The target is holo-[acyl-carrier-protein] synthase from Planctomycetaceae, or possibly one domain of it. The site is a mostly helical surface where arginines surround aromatic and aliphatic side chains, with a short loop alongside. The binder is a nanobody, numbered sequentially along its chain. All structures and outcomes here are computed, and none has been measured.

Target sequence: MGTSLCETIRIGRLIERHGERFLSRIYTPAEIIACRERTEYLQQFTMYWAIKDATVRAIGPYAGPGLSWREVLVQEDGNYRFEIVLRGELALVADRMKIGKIMVSAAHCRTMATANVIALHESLPAL

Starting nanobody: QVQLVESGGGLVQPGRSLRLSCAASGYTLSYLWIAWYRQAPGKQRELVASILGDDIADYADSVKGRFTISRDNGKNTVYLQMNSLKPEDTAVYYCNVISTDYWGQGTQVTVSS

Predicted complex (target, then binder):
């Protein structure tokens, strides 16, 4: 299980000071578009970061060359549910760990975002 | 595994400066989000500064304007320049990669008369 808590102002300062240079290092183009479509876009960026951070913490630290939070893709469905898609080295780690599903719960208020990620072994019953 | 080594700590008088170094061997730091943390006796570890890439830096409010984080890719090293040191800056300082939990021994900084 991975847990992350992040202050909106921290992400906001990075966006204000560094703009697209910061965003493109952490988020995919699709994620940037999705977050910017929301009125509370800073809270959305902060929540997406928290999900990425919690995912990395849940499936084990990966400190090899080219660690990229863009390898954790955050997708929302129309019911305020999040899905995580792994790419690159994180996908390989998940395969070696026999991860069948990744469960995510995330929320934000004005000042904070939190995320919890649970990686389930593929031997668990399908729903 | 990441092997990061902190150095440059010491005993200094208030108002003086120190520069901490965070170096890796057999491992390239240039793409990583590196942070300095500190932990005073009996307190929780807190984030002090971070750097993503060459120049995407962020600071805790308590050190903003006094501390500067930087990276020298030629030496594969991240630095923390600490100016105008105060007694409340006394702590063990650690560097680490964001989203990882590998902690070294750290380097002690003591600010006292």
């Amino acid at each position: 299980m991975g847990t992350s808590l992040c202050e909106t102002i921290r992400i906001g300062r990075l966006i204000e000071r560094h703009g697209e240079r910061f965003l493109s290092r952490i988020y995919t183009p699709a994620e940037i578009i999705a977050c910017r479509e929301r009125t509370e876009y800073l809270q959305q960026f902060t929540m997406y970061w928290a999900i990425k951070d919690a995912t990395v913490r849940a499936i084990g630290p990966y400190a090899g060359p080219g660690l990229s939070w863009r390898e954790v893709l955050v997708q929302e469905d129309g019911n305020y549910r999040f899905e995580i898609v792994l790419r690159g080295e994180l996908a390989l780690v998940a395969d070696r760990m026999k991860i069948g599903k990744i469960m995510v719960s995330a929320a934000h208020c004005r000042t904070m975002a939190t995320a919890n990620v649970i990686a389930l072994h593929e031997s668990l019953p399908a729903l | 595994q990441v092997q990061l080594v902190e150095s440059g700590g010491g005993l200094v008088q208030p108002g003086r400066s120190l520069r901490l170094s965070c170096a890796a061997s057999g491992y390239t730091l240039s793409y990583l989000w590196i942070a300095w943390y500190r932990q005073a006796p009996g307190k929780q570890r807190e984030l002090v500064a971070s750097i993503l890439g060459d120049d995407i830096a962020d600071y805790a409010d308590s050190v903003k304007g006094r501390f500067t984080i930087s990276r020298d890719n030629g030496k594969n090293t991240v630095y923390l320049q600490m100016n105008s040191l105060k007694p409340e800056d006394t702590a063990v300082y650690y560097c680490n990669v964001i989203s990882t939990d590998y902690w070294g021994q750290g380097t002690q900084v003591t600010v006292s008369s």

Does Y59R, in the nanobody's CDR2, enhance affinity over the starting design? No, predicted affinity is greatly diminished. Y59 makes a backbone hydrogen bond to target R13, and the mutant has no reliable pose. Arginine keeps that backbone, so the likely trouble is its positive charge beside an arginine-rich helix.

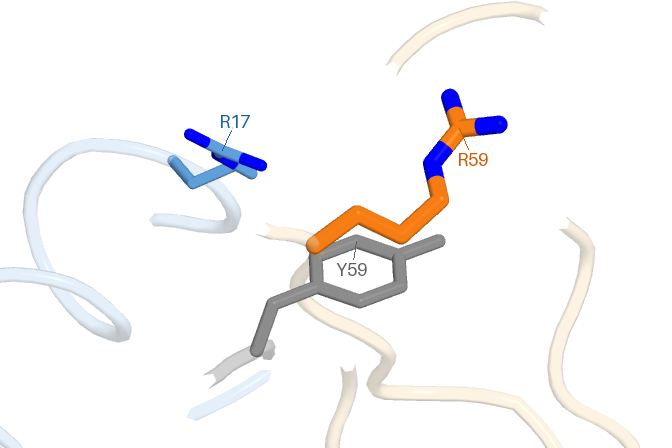
Y59R near target R17, with the old side chain gray, the new one orange and target residues blue. Each close-up shows one of several predicted models, with close polar atoms joined by dashes; only those that persist from model to model count as bonds in the text.

Assume A57T is introduced in CDR2. Is binding predicted to drop? No, it is predicted to rise, and this candidate becomes the best design so far. Both alanine and threonine hydrogen-bond to target H18 through the backbone. Threonine adds a hydroxyl near a polar part of the target, but no new contact explains the gain.

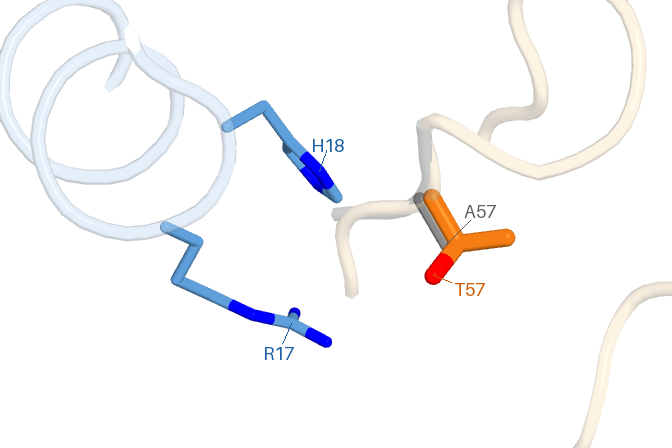
A57T with target R17 and H18.

Is the W33I candidate a weaker or stronger partner? Far weaker, the prediction suggests. In CDR1, W33 lies against target L14, F22, I26, W49 and W69, while isoleucine yields no dependable pose. It is hydrophobic too, but probably too small to span the patch as tryptophan's double ring does.

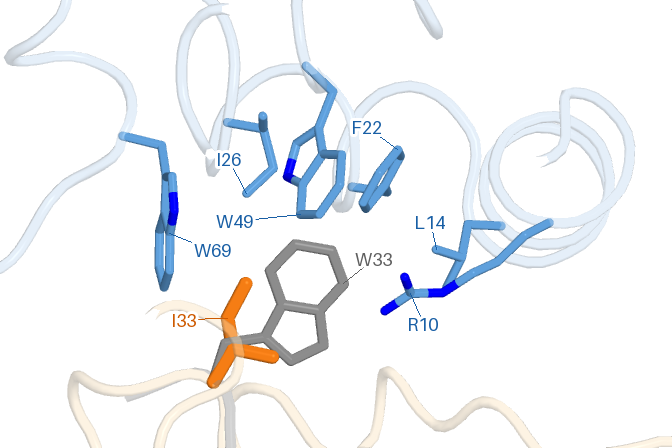
W33I laid onto the earlier pose, with target R10, L14, F22, I26, W49 and W69.

Does S99D/T100W in CDR3 improve on the best design so far? No, predicted affinity falls steeply. S99 hydrogen-bonds to target D53 and W69 and rests on V56 and W69, while T100 only grazes target R57. In the mutant, D99 forms a salt bridge with target R10 and a backbone hydrogen bond to R57, and W100 bonds to target D53 and leans on R57.

The whole pose shifts, however. The nanobody's Y27 moves from target P65 to P61 and its Y31 gains target L67 and W69, but its W33 loses W69 and its I98 loses W49. The new contacts seem a poor trade for that aromatic packing.

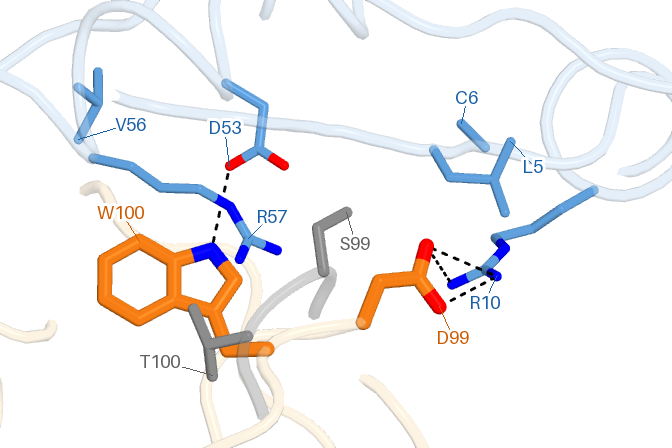
S99D/T100W with the old binder laid onto the new pose, showing target L5, C6, R10, D53, V56 and R57.

Suppose CDR1 receives Y31D. Is binding expected to drop? No, it is expected to rise, and the mutation is carried forward. Y31 has no lasting contact with the target, and D31 just brushes target R25. So light a touch explains little, but a negative charge plausibly suits this positive surface.

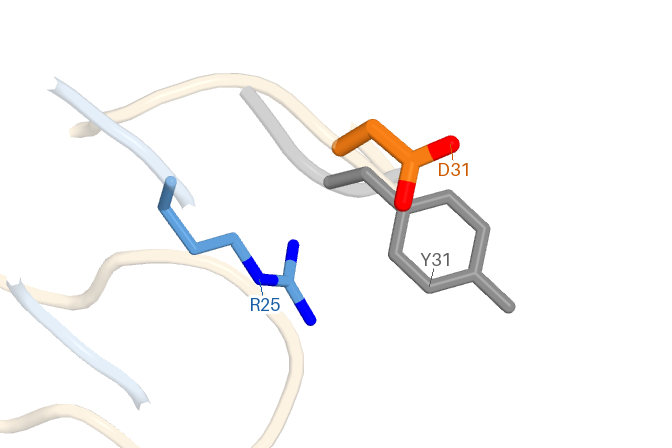
Y31D with target R25.

Does Y27L/I56L make a weaker or stronger partner? Stronger, by prediction, so both mutations join the best design so far. In CDR1, L27 sits on target P65 just as the tyrosine does. In CDR2, L56 keeps the isoleucine's contacts with target H18 and R21 but gives up F22, and its neighbor T57 gains a hydrogen bond to target R17. This design also shows a salt bridge from its D31 to target R25. Better-placed polar groups may be the benefit, though neither mutation can be credited alone.

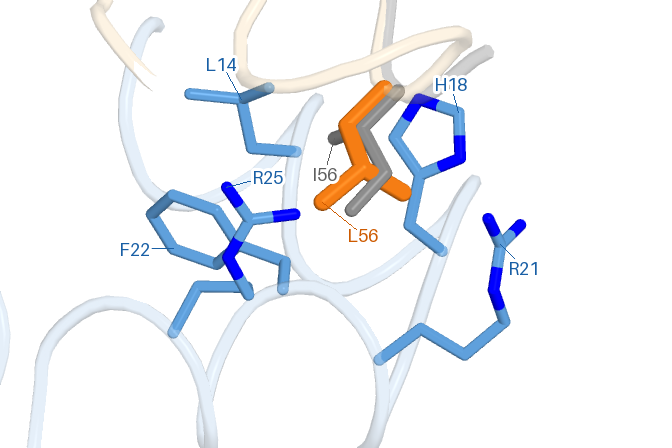
I56L with target L14, H18, R21, F22 and R25.

Does Y102I, at the end of CDR3, enhance affinity? No, predicted affinity is comparable, and the mutation is not kept. Neither side chain touches the target steadily, which probably explains the tolerance. The nanobody's T100 picks up a backbone hydrogen bond to target R57, without evident benefit.

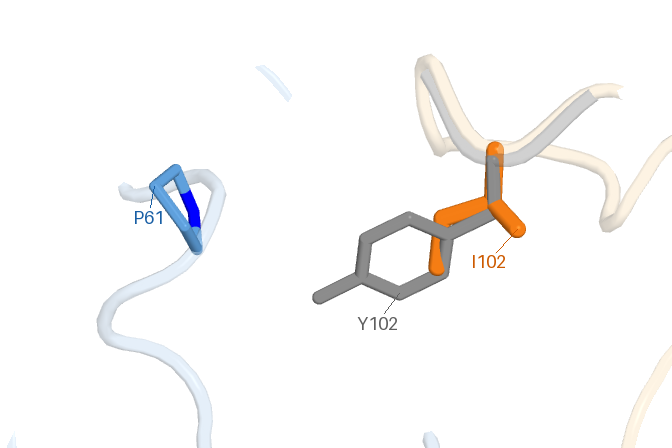
Y102I with target P61.

Assume D31Y/L56I restores two starting residues. Is binding predicted to drop? Yes, it is. The salt bridge from D31 to target R25 gives way to a glancing tyrosine contact, while I56 regains target F22 alongside H18 and R21. Losing the charge pair is a plausible cause, consistent with the earlier gain from Y31D, but position 56 may contribute too.

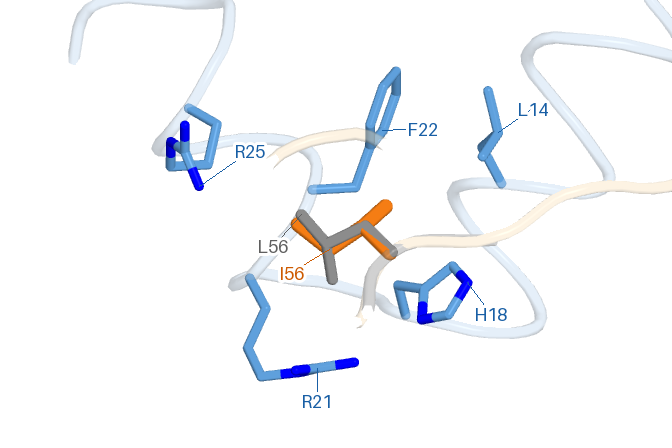
L56I with target L14, H18, R21, F22 and R25.

Is the D55N/L56T candidate a weaker or stronger partner? Much weaker, as modelled. In CDR2, D55 forms a salt bridge with target R21, and L56 lies against that arginine and target H18. Asparagine removes the charge and threonine shrinks the greasy surface. No trustworthy pose remains, perhaps because both holds on R21 loosen at once.

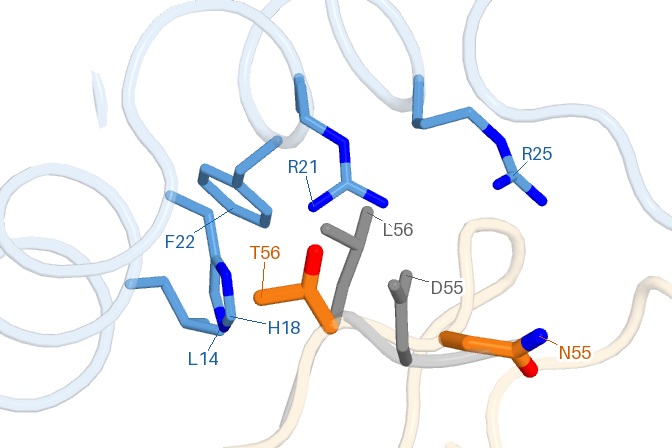
D55N/L56T laid onto the earlier pose, with target L14, H18, R21, F22 and R25.

Does S99G show enhanced affinity over the best design so far? No, predicted affinity is diminished. The serine's hydrogen bonds to target D53 and W69 disappear, and glycine only skims target D53, V56, R57 and W69. The nanobody's D31 also loses its salt bridge. The small hydroxyl side chain seems to help seat CDR3.

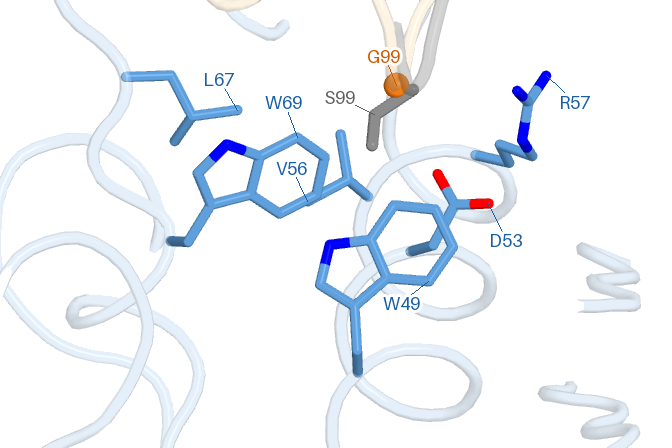
S99G with target W49, D53, V56, R57, L67 and W69.

Suppose L27G/L52I is introduced. Is binding expected to drop? Yes, a drop is expected. G27 hardly reaches target P65, which the leucine covers. In CDR2, L52 touches target F22, R25 and I26, whereas isoleucine, branching closer to the backbone, misses I26. The nanobody's I98 gains target W69, but that apparently cannot offset thinner packing in two places.

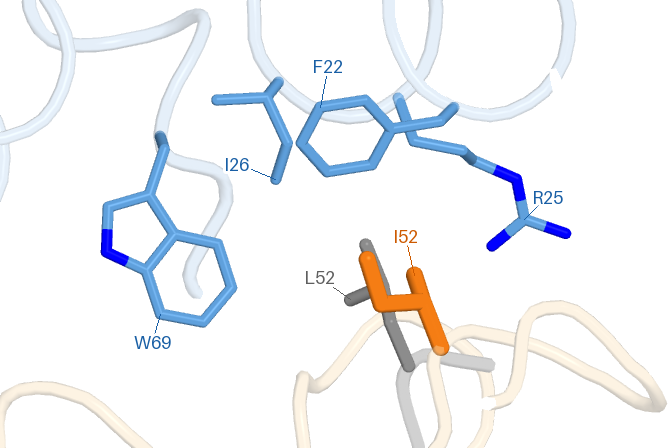
L52I with target F22, R25, I26 and W69.

Is T57N a weaker or stronger partner? Apparently neither, according to the prediction, so threonine stays. Asparagine preserves both the hydrogen bond to target R17 and the backbone bond to target H18. Either small polar residue seems able to do this job.

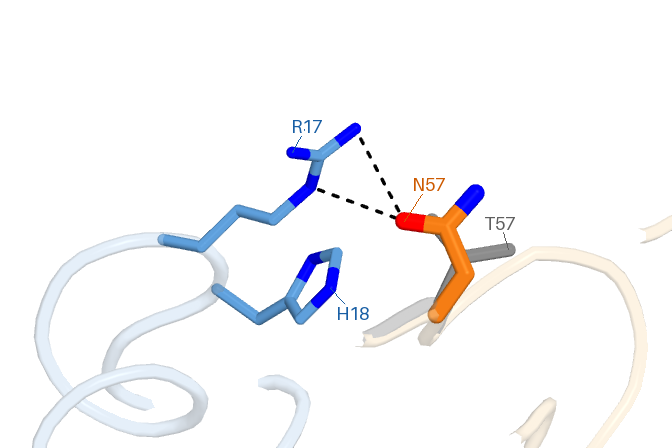
T57N with target R17 and H18.

Does L52T/D58K in CDR2 enhance affinity? No, predicted affinity is sharply reduced. L52 covers target F22, R25 and I26, while D58 lies against target R13 and L14 and forms a salt bridge with R13. The mutant finds no convincing pose. Threonine offers less hydrophobic surface and lysine would repel the arginine, so either or both could be responsible.

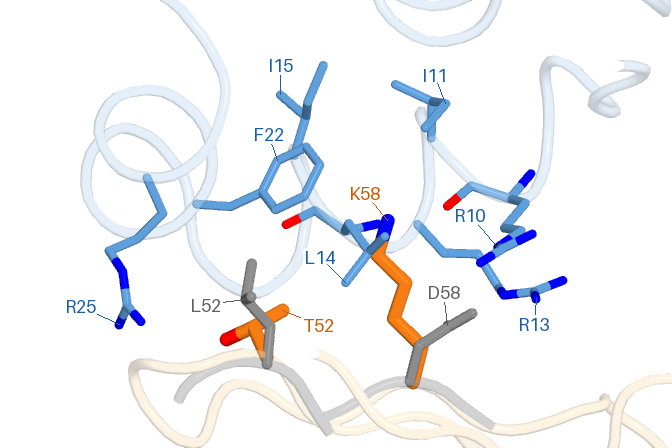
L52T/D58K laid onto the earlier pose, with target R10, I11, R13, L14, I15, F22 and R25.

Assume W33L/S99G is introduced. Is binding predicted to drop? Yes, and by a lot. The candidate gives up tryptophan's broad ring and serine's hydrogen bonds, and it has no reliable pose. S99G alone keeps its pose and costs less, so W33L probably does the added damage, echoing W33I.

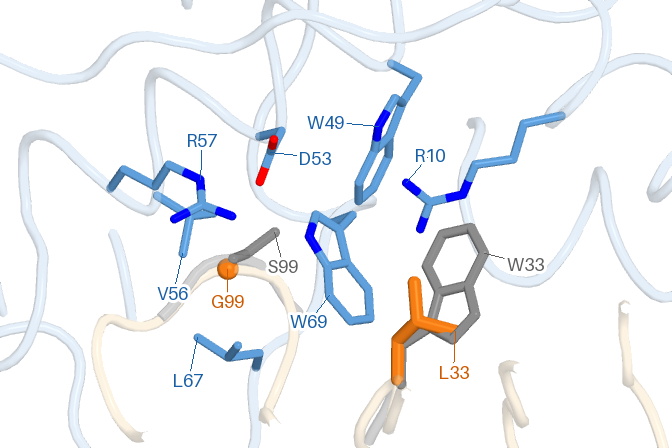
W33L/S99G laid onto the earlier pose, with target R10, W49, D53, V56, R57, L67 and W69.

Does I98Y/T100D in CDR3 make a weaker or stronger partner? Far weaker, it appears from the prediction. I98 rests on target W49, and tyrosine extends that contact to target R10 and W69. T100 brushes target R57 and L67, D100 brushes only R57, and the nanobody's L32 loses target L67. These contacts do not explain so large a fall, though the ring may crowd the interface or the new charge may sit poorly near target D53.

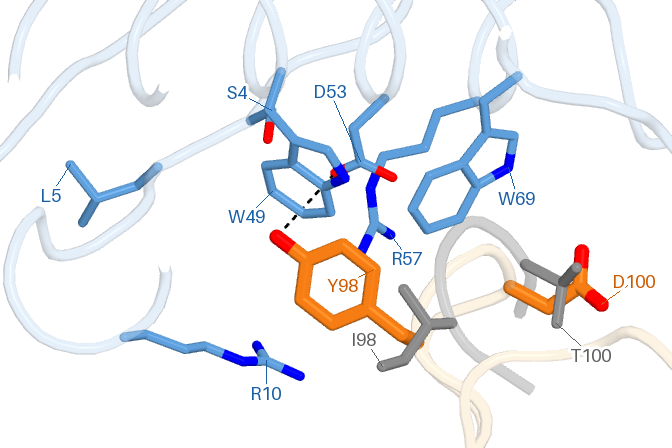
I98Y/T100D with target S4, L5, R10, W49, D53, R57 and W69.

Does L32D in CDR1 enhance affinity? No, predicted affinity is much lower. L32 nestles against G66 and L67 in the target's loop, while aspartate barely reaches G66. The nanobody's framework L47 also loses target R10, and its S99 loses the bond to target D53 and the contact with V56. Unlike its neighbor at 31, this position faces a nonpolar spot, where a charge probably finds nothing to pair with.

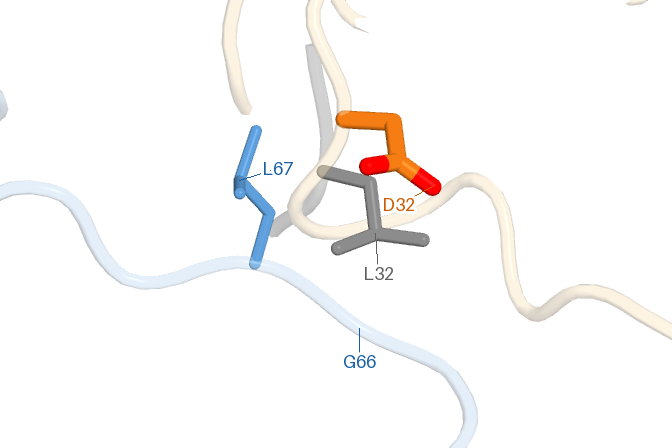
L32D with target G66 and L67.

Suppose S99L is introduced. Is binding expected to drop? Yes, a large drop is expected. Leucine presses on target W49, D53 and W69 but cannot make serine's hydrogen bonds. The nanobody's L32 also loses target L67, and its T57 loses target R17. Taken with the glycine and aspartate candidates, this suggests that the position needs something small and polar but uncharged.

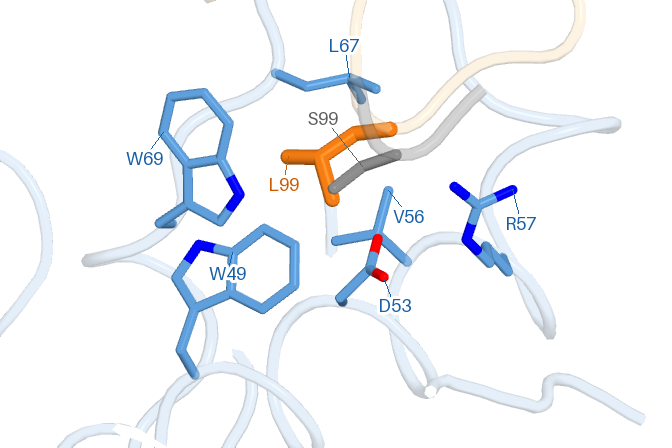
S99L with target W49, D53, V56, R57, L67 and W69.

The best design overall carries Y27L/Y31D/I56L/A57T. It is predicted to bind far better than the starting nanobody, and its interface is modelled with confidence.

Final nanobody: QVQLVESGGGLVQPGRSLRLSCAASGLTLSDLWIAWYRQAPGKQRELVASILGDDLTDYADSVKGRFTISRDNGKNTVYLQMNSLKPEDTAVYYCNVISTDYWGQGTQVTVSS

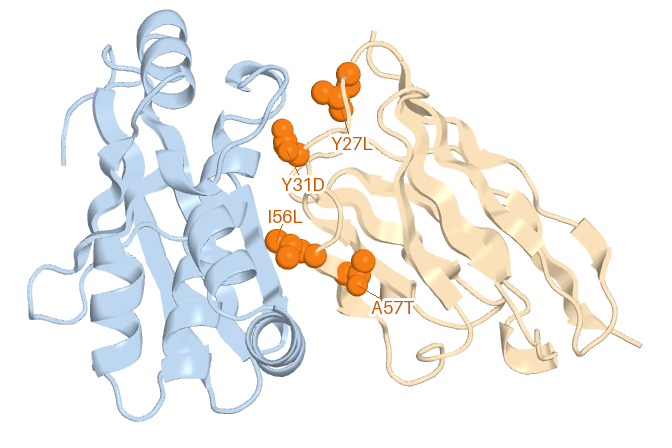
The final complex, with the target pale blue, the binder pale orange and the side chains that differ from the start as orange spheres.

The predictions favor a binder with a hydrophobic center and an acidic rim. At the center, its W33 spans target L14, F22, I26, W49 and W69, supported by its L52 and I98. Its leucines at 27 and 32 cover the target loop from P65 to L67, and its L56 rests on target H18 and R21. Around the rim, its aspartates at 31, 55 and 58 pair with target R25, R21 and R13, respectively. Threonine or asparagine at 57 bonds to target R17 and H18, Y59 holds target R13 through its backbone, and serine at 99 suits target D53 and W69.

The predictions disfavor smaller aliphatic side chains in place of W33, positive charge in CDR2 near the target's arginines, an acid against the nonpolar loop, and either removing or enlarging the side chain at 99. Extra contacts in CDR3 bring no predicted gain in these candidates, so keeping the existing fit looks more useful than adding bulk.